# Reading a nanobody interface with TipA

The nanobody in this study covers a mostly helical surface of TipA, a transcriptional activator from actinomycetes, where charged and hydrophobic side chains lie close together. All structures and binding effects here are computed estimates that only experiments could confirm.

Target sequence: MENKPMRIGQVAERTELSIKTIRHYDDVGLVTPSERSGGGFRLYTESDVERLLVIRRMKPLGFTLDEMKQLLESLSILADDAADPLSRTTATEFISACHTRAEDSCNHLRKQLAYAEELTAVLAAPISAEFPAQLRP

Starting nanobody: QVQLVESGGGLVQAGDSLRLSCAASGRFILILSIGWFRQAPGKERERVASIKTFGDKTDYADSVKGRFTISRDNAKRTLYLQMNTLKPEDTAVYYCAARGISGRWYWGQGTQVTVSS

In silico complex, binder last:
């Protein structure tokens, strides 16, 4: 195996997540490092990095901690050739629901972006510190 | 749409080492399994090595165990195959392939590895 374990600083660099965020995800049980070193340092695998990359995409879409945990569990079930058919069906249904939620969230984010861009354009217009004294014919 | 592009193939002598790379580009997709396959002239395509993306489980063909090592860097969307102690029977076109959550496989165009005596 060439999957060398990584310390949290390397993981933060590769995922573009803060060390504080990655540590928080361990503390709440969302992504727990696969091992700890003799000195107690968190050691992560490539599978842990993949989980973090999925989470990085889910958080802006408004998924809760529990929903993120369930999605990661569902992906693990679908990857497991030995998983029973009921578990696979449940995982597939949950992933489909997440897809619908993600699409809805993306649509809302696009609308919010459009509103933000309208304001940004207004603020770029020249501004006078004084009001016009009166209308001019 | 995902595009897989292999590189690192070439002509080497028996006993040499070679490292293959597979770069993924295009839309982000959830990949359940990713791996290397090979096809020698006149033979069926066979799995060489694979990784379960969310389980860290690797699998190797018996013919390459101990000589080949599969690895990945998911942040770079890159898969590797380190091939040590190469033999003439390893001569083949090597393909990178990924299986998405639908069960569909996505294939690269392949890279030629030729091992001479």
């Amino acid at each position: 195996m060439e999957n060398k374990p990584m310390r949290i600083g390397q993981v933060a660099e590769r995922t573009e997540l803060s060390i504080k965020t990655i540590r928080h995800y361990d503390d709440v049980g969302l992504v727990t490092p696969s091992e700890r070193s003799g000195g107690g340092f968190r050691l992560y695998t490539e599978s842990d990095v993949e989980r973090l990359l999925v989470i990085r995409r889910m958080k802006p879409l408004g998924f809760t901690l529990d929903e993120m945990k369930q999605l990661l569990e569902s992906l693990s079930i679908l990857a497991d050739d030995a998983a029973d058919p009921l578990s696979r069906t449940t995982a597939t249904e949950f992933i489909s629901a997440c897809h619908t939620r993600a699409e809805d969230s993306c649509n809302h984010l696009r609308k919010q972006l459009a509103y933000a861009e309208e304001l940004t354009a207004v603020l770029a217009a020249p501004i006078s510190a004084e009001f016009p004294a009166q209308l001019r014919p | 749409q995902v595009q897989l592009v292999e590189s690192g193939g070439g002509l080497v002598q028996a006993g040499d080492s070679l490292r293959l790379s597979c770069a993924a580009s295009g839309r982000f997709i959830l990949i359940l399994s990713i791996g290397w396959f090979r096809q020698a002239p006149g033979k069926e395509r066979e799995r060489v090595a694979s990784i379960k993306t969310f389980g860290d489980k690797t699998d190797y063909a018996d013919s390459v165990k101990g000589r080949f090592t599969i690895s990945r860097d998911n942040a770079k969307r890159t898969l590797y195959l380190q091939m040590n102690t190469l033999k003439p029977e390893d001569t083949a076109v090597y393909y990178c392939a990924a299986r998405g959550i639908s069960g569909r496989w996505y294939w690269g165009q392949g890279t030629q590895v030729t091992v001479s005596s």

Numbering runs sequentially along each chain, without an antibody scheme. Each round changes the binder and is compared with the baseline, the best design so far.

## Round 1: L30V + F54Y + D56E + T58W

In CDR1, Leu30 touches target Leu75. In CDR2, Phe54 lies against target Glu50, Val54 and Leu75, Asp56 hydrogen-bonds to Thr45 and Ser47, and Thr58 meets Met1. What happens when all four change?

Prediction: The variant is expected to be a weaker binder, and the baseline stays. No reliable binding arrangement emerges. The larger CDR2 side chains may fit poorly, but no single change can be blamed.

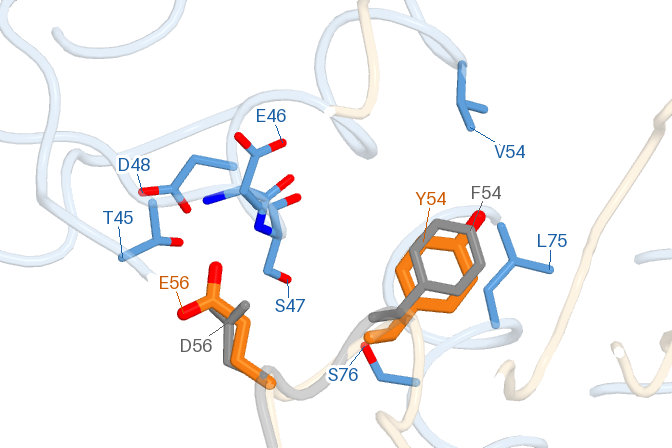
F54Y and D56E are overlaid on the baseline pose near target Thr45, Ser47, Val54 and Leu75, with old side chains gray, new ones orange and target residues blue. Throughout, dashed lines are the polar contacts of just the one model drawn; a bond that most other predictions lack is treated as absent in the text.

## Round 2: G55S

Gly55 in CDR2 only grazes target Ser47 and Arg51. How does a small polar side chain fare here?

Prediction: The calculation favors serine, which joins the baseline. Ser55 still just brushes Ser47, but binder Phe54 now rests against Arg51, and binder Asn74 trades a hydrogen bond with the backbone of Glu46 for one with its side chain. Serine is less flexible than glycine and may steady the loop.

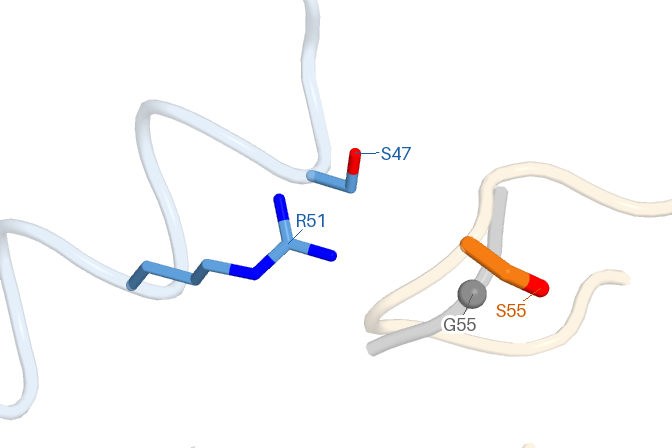
G55S is shown beside target Ser47 and Arg51.

## Round 3: F28T

Phe28 in CDR1 leans on target Arg57. What follows when threonine replaces the ring?

Prediction: The change is predicted to be advantageous and is kept. Thr28 has no lasting target contact. Elsewhere, binder Arg47 gains a salt bridge with Asp81, while Asn74 loses a hydrogen bond to Glu46. Removing the ring perhaps lets the binder settle differently.

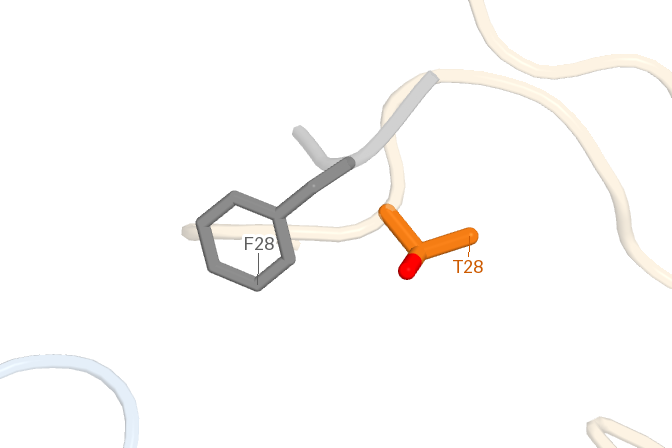
F28T is shown with the old binder overlaid on the new pose and no target residue close enough to draw.

## Round 4: L32I + K52R + T53S + F54R

Leu32 in CDR1 nestles against target Leu75, Leu78 and Ala79. In CDR2, Lys52 touches Ala79, Thr53 touches Glu50, and Phe54 spans Glu50, Arg51, Val54 and Leu75. How does this combination compare?

Prediction: It is strongly disfavored by the calculation and is dropped. The binder cannot be placed with confidence. Arginine at 54 would put a charge against hydrophobic residues, a plausible cause that this round does not isolate.

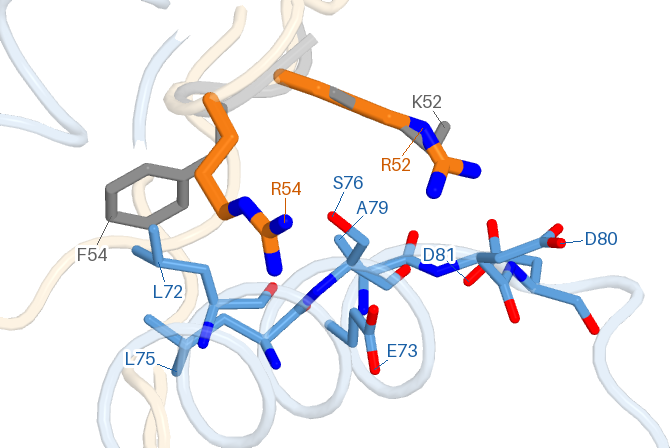
F54R and K52R are overlaid on the baseline pose near target Leu75, Ala79, Asp80 and Asp81.

## Round 5: S33K

Ser33 in CDR1 has no steady contact with the target. What does a long, positive side chain do here?

Prediction: Lysine is predicted to be tolerated, with no clear gain, so the baseline stands. Lys33 forms a salt bridge with target Asp81, but binder Arg47 loses its own, and Thr53 leaves Glu50. One bridge seems simply to replace another.

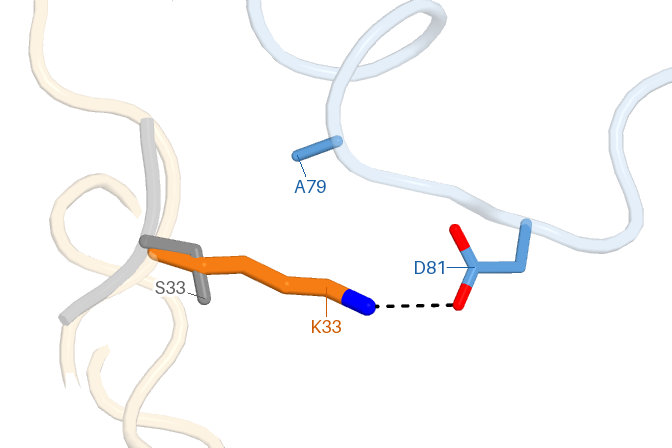
S33K is shown with target Ala79 and Asp81.

## Round 6: K52E

Lys52 in CDR2 lies against target Ala79. What if its charge is reversed?

Prediction: A much weaker binder is expected, and the change is set aside. No dependable pose is found. In this baseline, glutamate may face uncompensated repulsion from target Asp80 and Asp81.

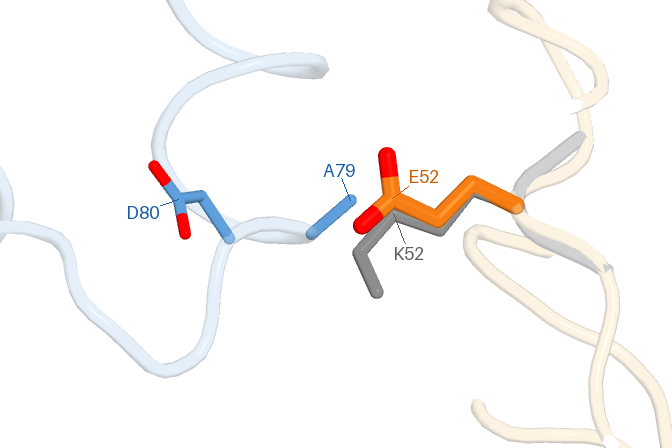
K52E is overlaid on the baseline pose beside target Ala79 and Asp80.

## Round 7: L32Y + T53N + S55D + R99K

Leu32 contacts target Leu75, Leu78 and Ala79, Thr53 meets Glu50, and Ser55 skims Ser47. Arg99 in CDR3 forms a salt bridge with Asp81 while lying near the like charge of Arg88. What do these replacements do together?

Prediction: They are predicted to be very damaging and are discarded. The model leaves the binder's position uncertain. Tyrosine may be too bulky for the leucine site, though any of the four could contribute.

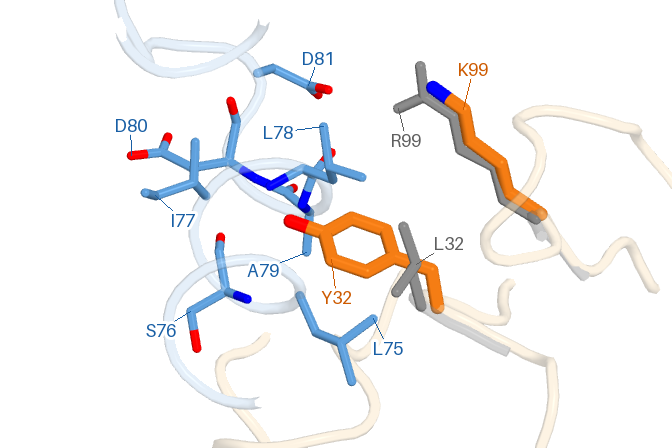
L32Y and R99K are overlaid on the baseline pose near target Leu75, Leu78, Ala79 and Asp81.

## Round 8: I101L

Ile101 in CDR3 makes glancing contact with target Leu75, Leu78 and Ile95. Does moving the side chain's branch point matter?

Prediction: The calculation is about indifferent, so isoleucine stays. Leu101 only grazes Leu75 and Leu78, and such loose contact probably discriminates little between similar residues.

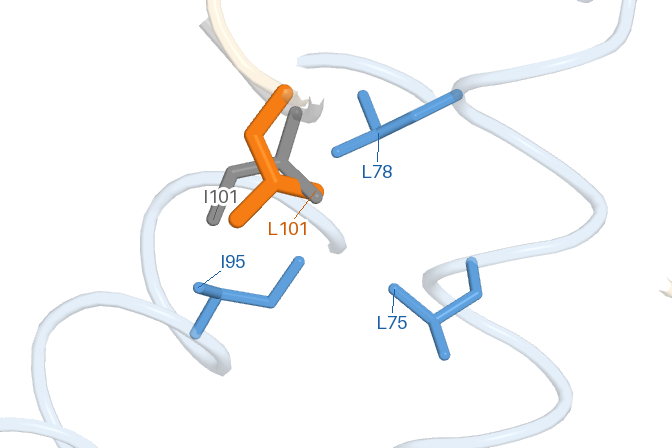
I101L is shown with target Leu75, Leu78 and Ile95.

## Round 9: I29W

Ile29 in CDR1 sits against target Leu53, Val54 and Arg57. How does a large aromatic ring compare?

Prediction: Tryptophan is disfavored by the calculation and is not kept. Trp29 retains only Arg57, and binder Leu30 loses contact with Val54. Its bulk may hold the loop away from the helix.

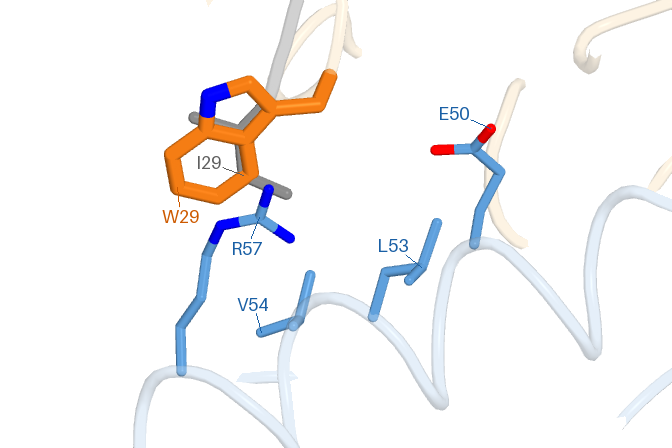
I29W is shown with target Glu50, Leu53, Val54 and Arg57.

## Round 10: L32R

Leu32 rests on target Leu75, Leu78 and Ala79. What does arginine make of this site?

Prediction: The change is predicted to be severely damaging, and leucine remains. No trustworthy complex is obtained. A charged group likely suits this hydrophobic patch poorly, especially with target Arg88 nearby.

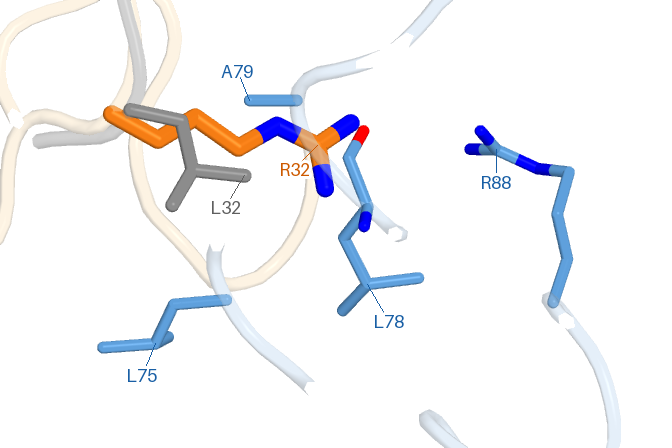
L32R is overlaid on the baseline pose near target Leu75, Leu78, Ala79 and Arg88.

## Round 11: I29V + S55N + I101L + R104I

Ile29 touches target Leu53, Val54 and Arg57. Ser55 brushes Ser47, Ile101 brushes Leu75, Leu78 and Ile95, and Arg104 in CDR3 has no steady partner on the target. Where does this set land?

Prediction: It is expected to be a weaker binder, leaving the baseline in place. Val29 keeps only Arg57, Leu101 settles against Ile95, Asn55 still skims Ser47, and Ile104 makes no lasting contact. These contacts do not single out a cause.

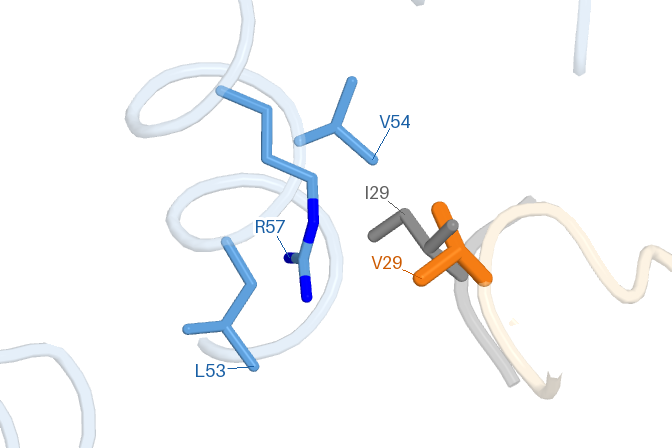
I29V is shown beside target Leu53, Val54 and Arg57.

## Round 12: I29V + S33K + K52E + I101L

Ile29 and Ile101 start with the same contacts as in round 11, Ser33 has none that persist, and Lys52 touches target Ala79. What does this grouping yield?

Prediction: A stronger binder is expected, and all four changes enter the baseline. Lys33 forms a salt bridge with Asp81 and hydrogen-bonds to the backbone of Ala79. Glu52 touches Ala79, close to the like charge of Asp80. Leu101 meets Ile95, Val29 keeps only Arg57, and binder Leu30 loses Val54.

K52E alone was strongly disfavored, so context matters. Lys33 may supply the positive charge that position 52 gives up, though no variant tests that pair by itself.

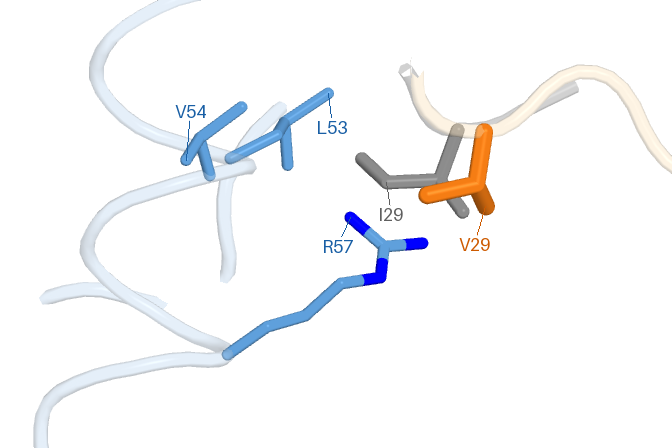
I29V is shown with target Leu53, Val54 and Arg57.

## Round 13: R104I

Arg104 in CDR3 has no persistent target contact. What happens when it alone becomes isoleucine?

Prediction: The calculation heavily disfavors the change, so arginine stays. The pose becomes unreliable, which direct contacts do not explain. Arginine may support the loop's shape or the binder's charge balance, and its loss may also have contributed in round 11.

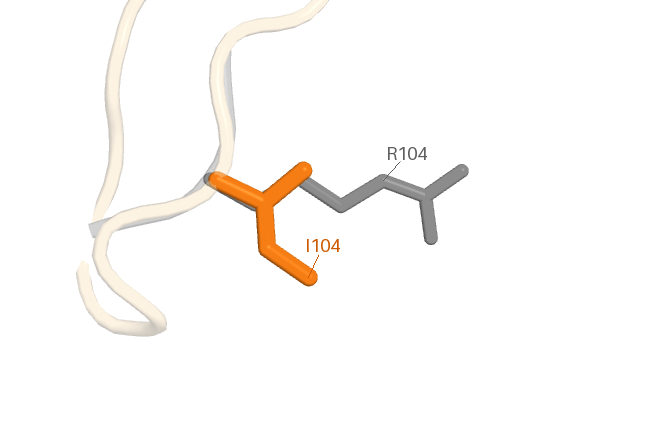
R104I is overlaid on the baseline pose, with no target residue close enough to draw.

## Round 14: L32A

Leu32 still contacts target Leu75, Leu78 and Ala79. How does a smaller nonpolar residue compare?

Prediction: This variant is expected to be a far weaker binder and is dropped. It has no well-defined placement. Alanine probably leaves the patch unfilled, and together with round 10 this suggests that both size and hydrophobicity count.

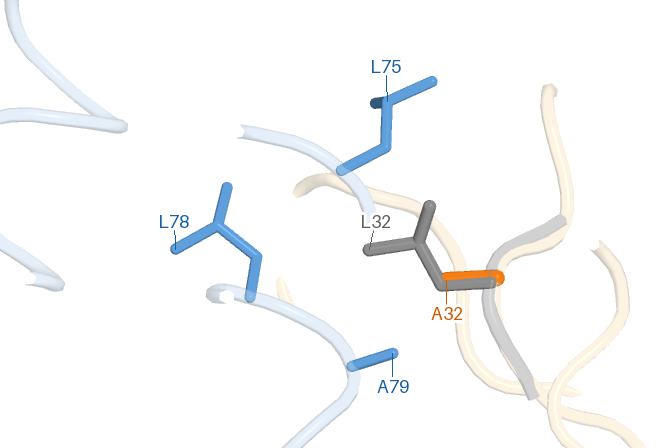
L32A is overlaid on the baseline pose beside target Leu75, Leu78 and Ala79.

## Round 15: I34V + G100D + G103Q

Ile34 in CDR1 and Gly100 and Gly103 in CDR3 all lack steady target contacts. What comes of changing them together?

Prediction: The set is predicted to be advantageous and becomes the baseline. Gln103 hydrogen-bonds to the backbone of target Leu78, while Val34 and Asp100 make no lasting contact. The new bond or a stiffer CDR3 could help, but the credit cannot be divided.

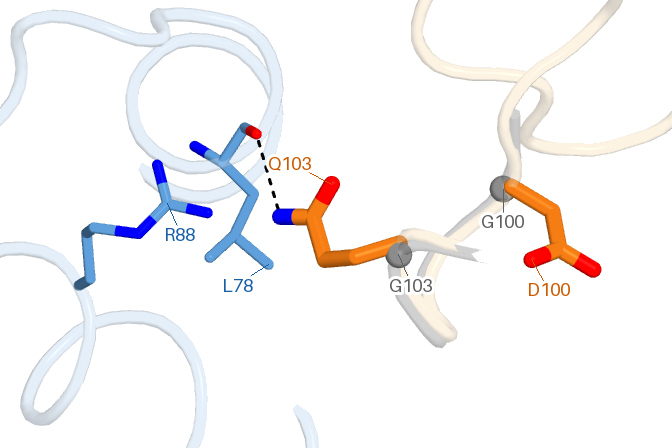
G103Q and G100D are shown near target Leu78 and Arg88.

## What this target wants

The best design comes from round 15 and carries F28T + I29V + S33K + I34V + K52E + G55S + G100D + I101L + G103Q. It has a confidently modelled interface and is predicted to be a far stronger binder than the start.

Final nanobody: QVQLVESGGGLVQAGDSLRLSCAASGRTVLILKVGWFRQAPGKERERVASIETFSDKTDYADSVKGRFTISRDNAKRTLYLQMNTLKPEDTAVYYCAARDLSQRWYWGQGTQVTVSS

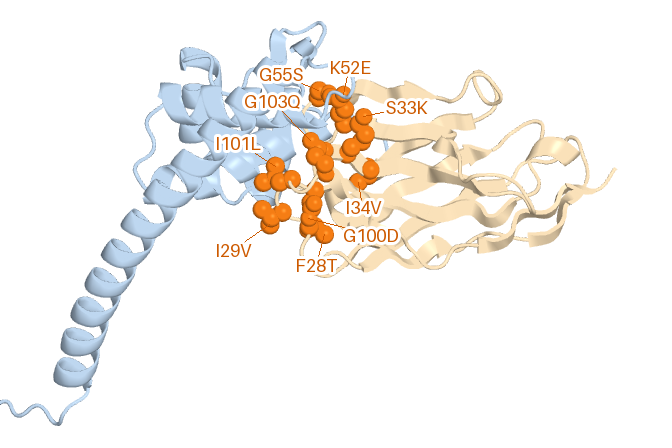
The whole final complex shows the target in pale blue, the binder in pale orange and the side chains that differ from the start as orange spheres.

The predictions favor a hydrophobic center, with binder Leu32 on target Leu75, Leu78 and Ala79. Binder Leu30 and Phe54 also meet Leu75, and Leu101 reaches Ile95. Leucine at 32 has the clearest support, since Leu30 and Phe54 were replaced only in groups.

Around that center, they favor positive side chains at binder positions 33 and 99 facing target Asp81, with Gln103 bonding to the backbone of Leu78. On the other flank, binder Asp56 hydrogen-bonds to Thr45 and Ser47, and framework Asn74 to Glu46 and Glu50. Threonine is preferred to phenylalanine at binder position 28, and serine to glycine at 55.

The calculations argue against charging or shrinking Leu32, placing tryptophan at 29, replacing Arg104 with isoleucine, and introducing Glu52 without its companion changes.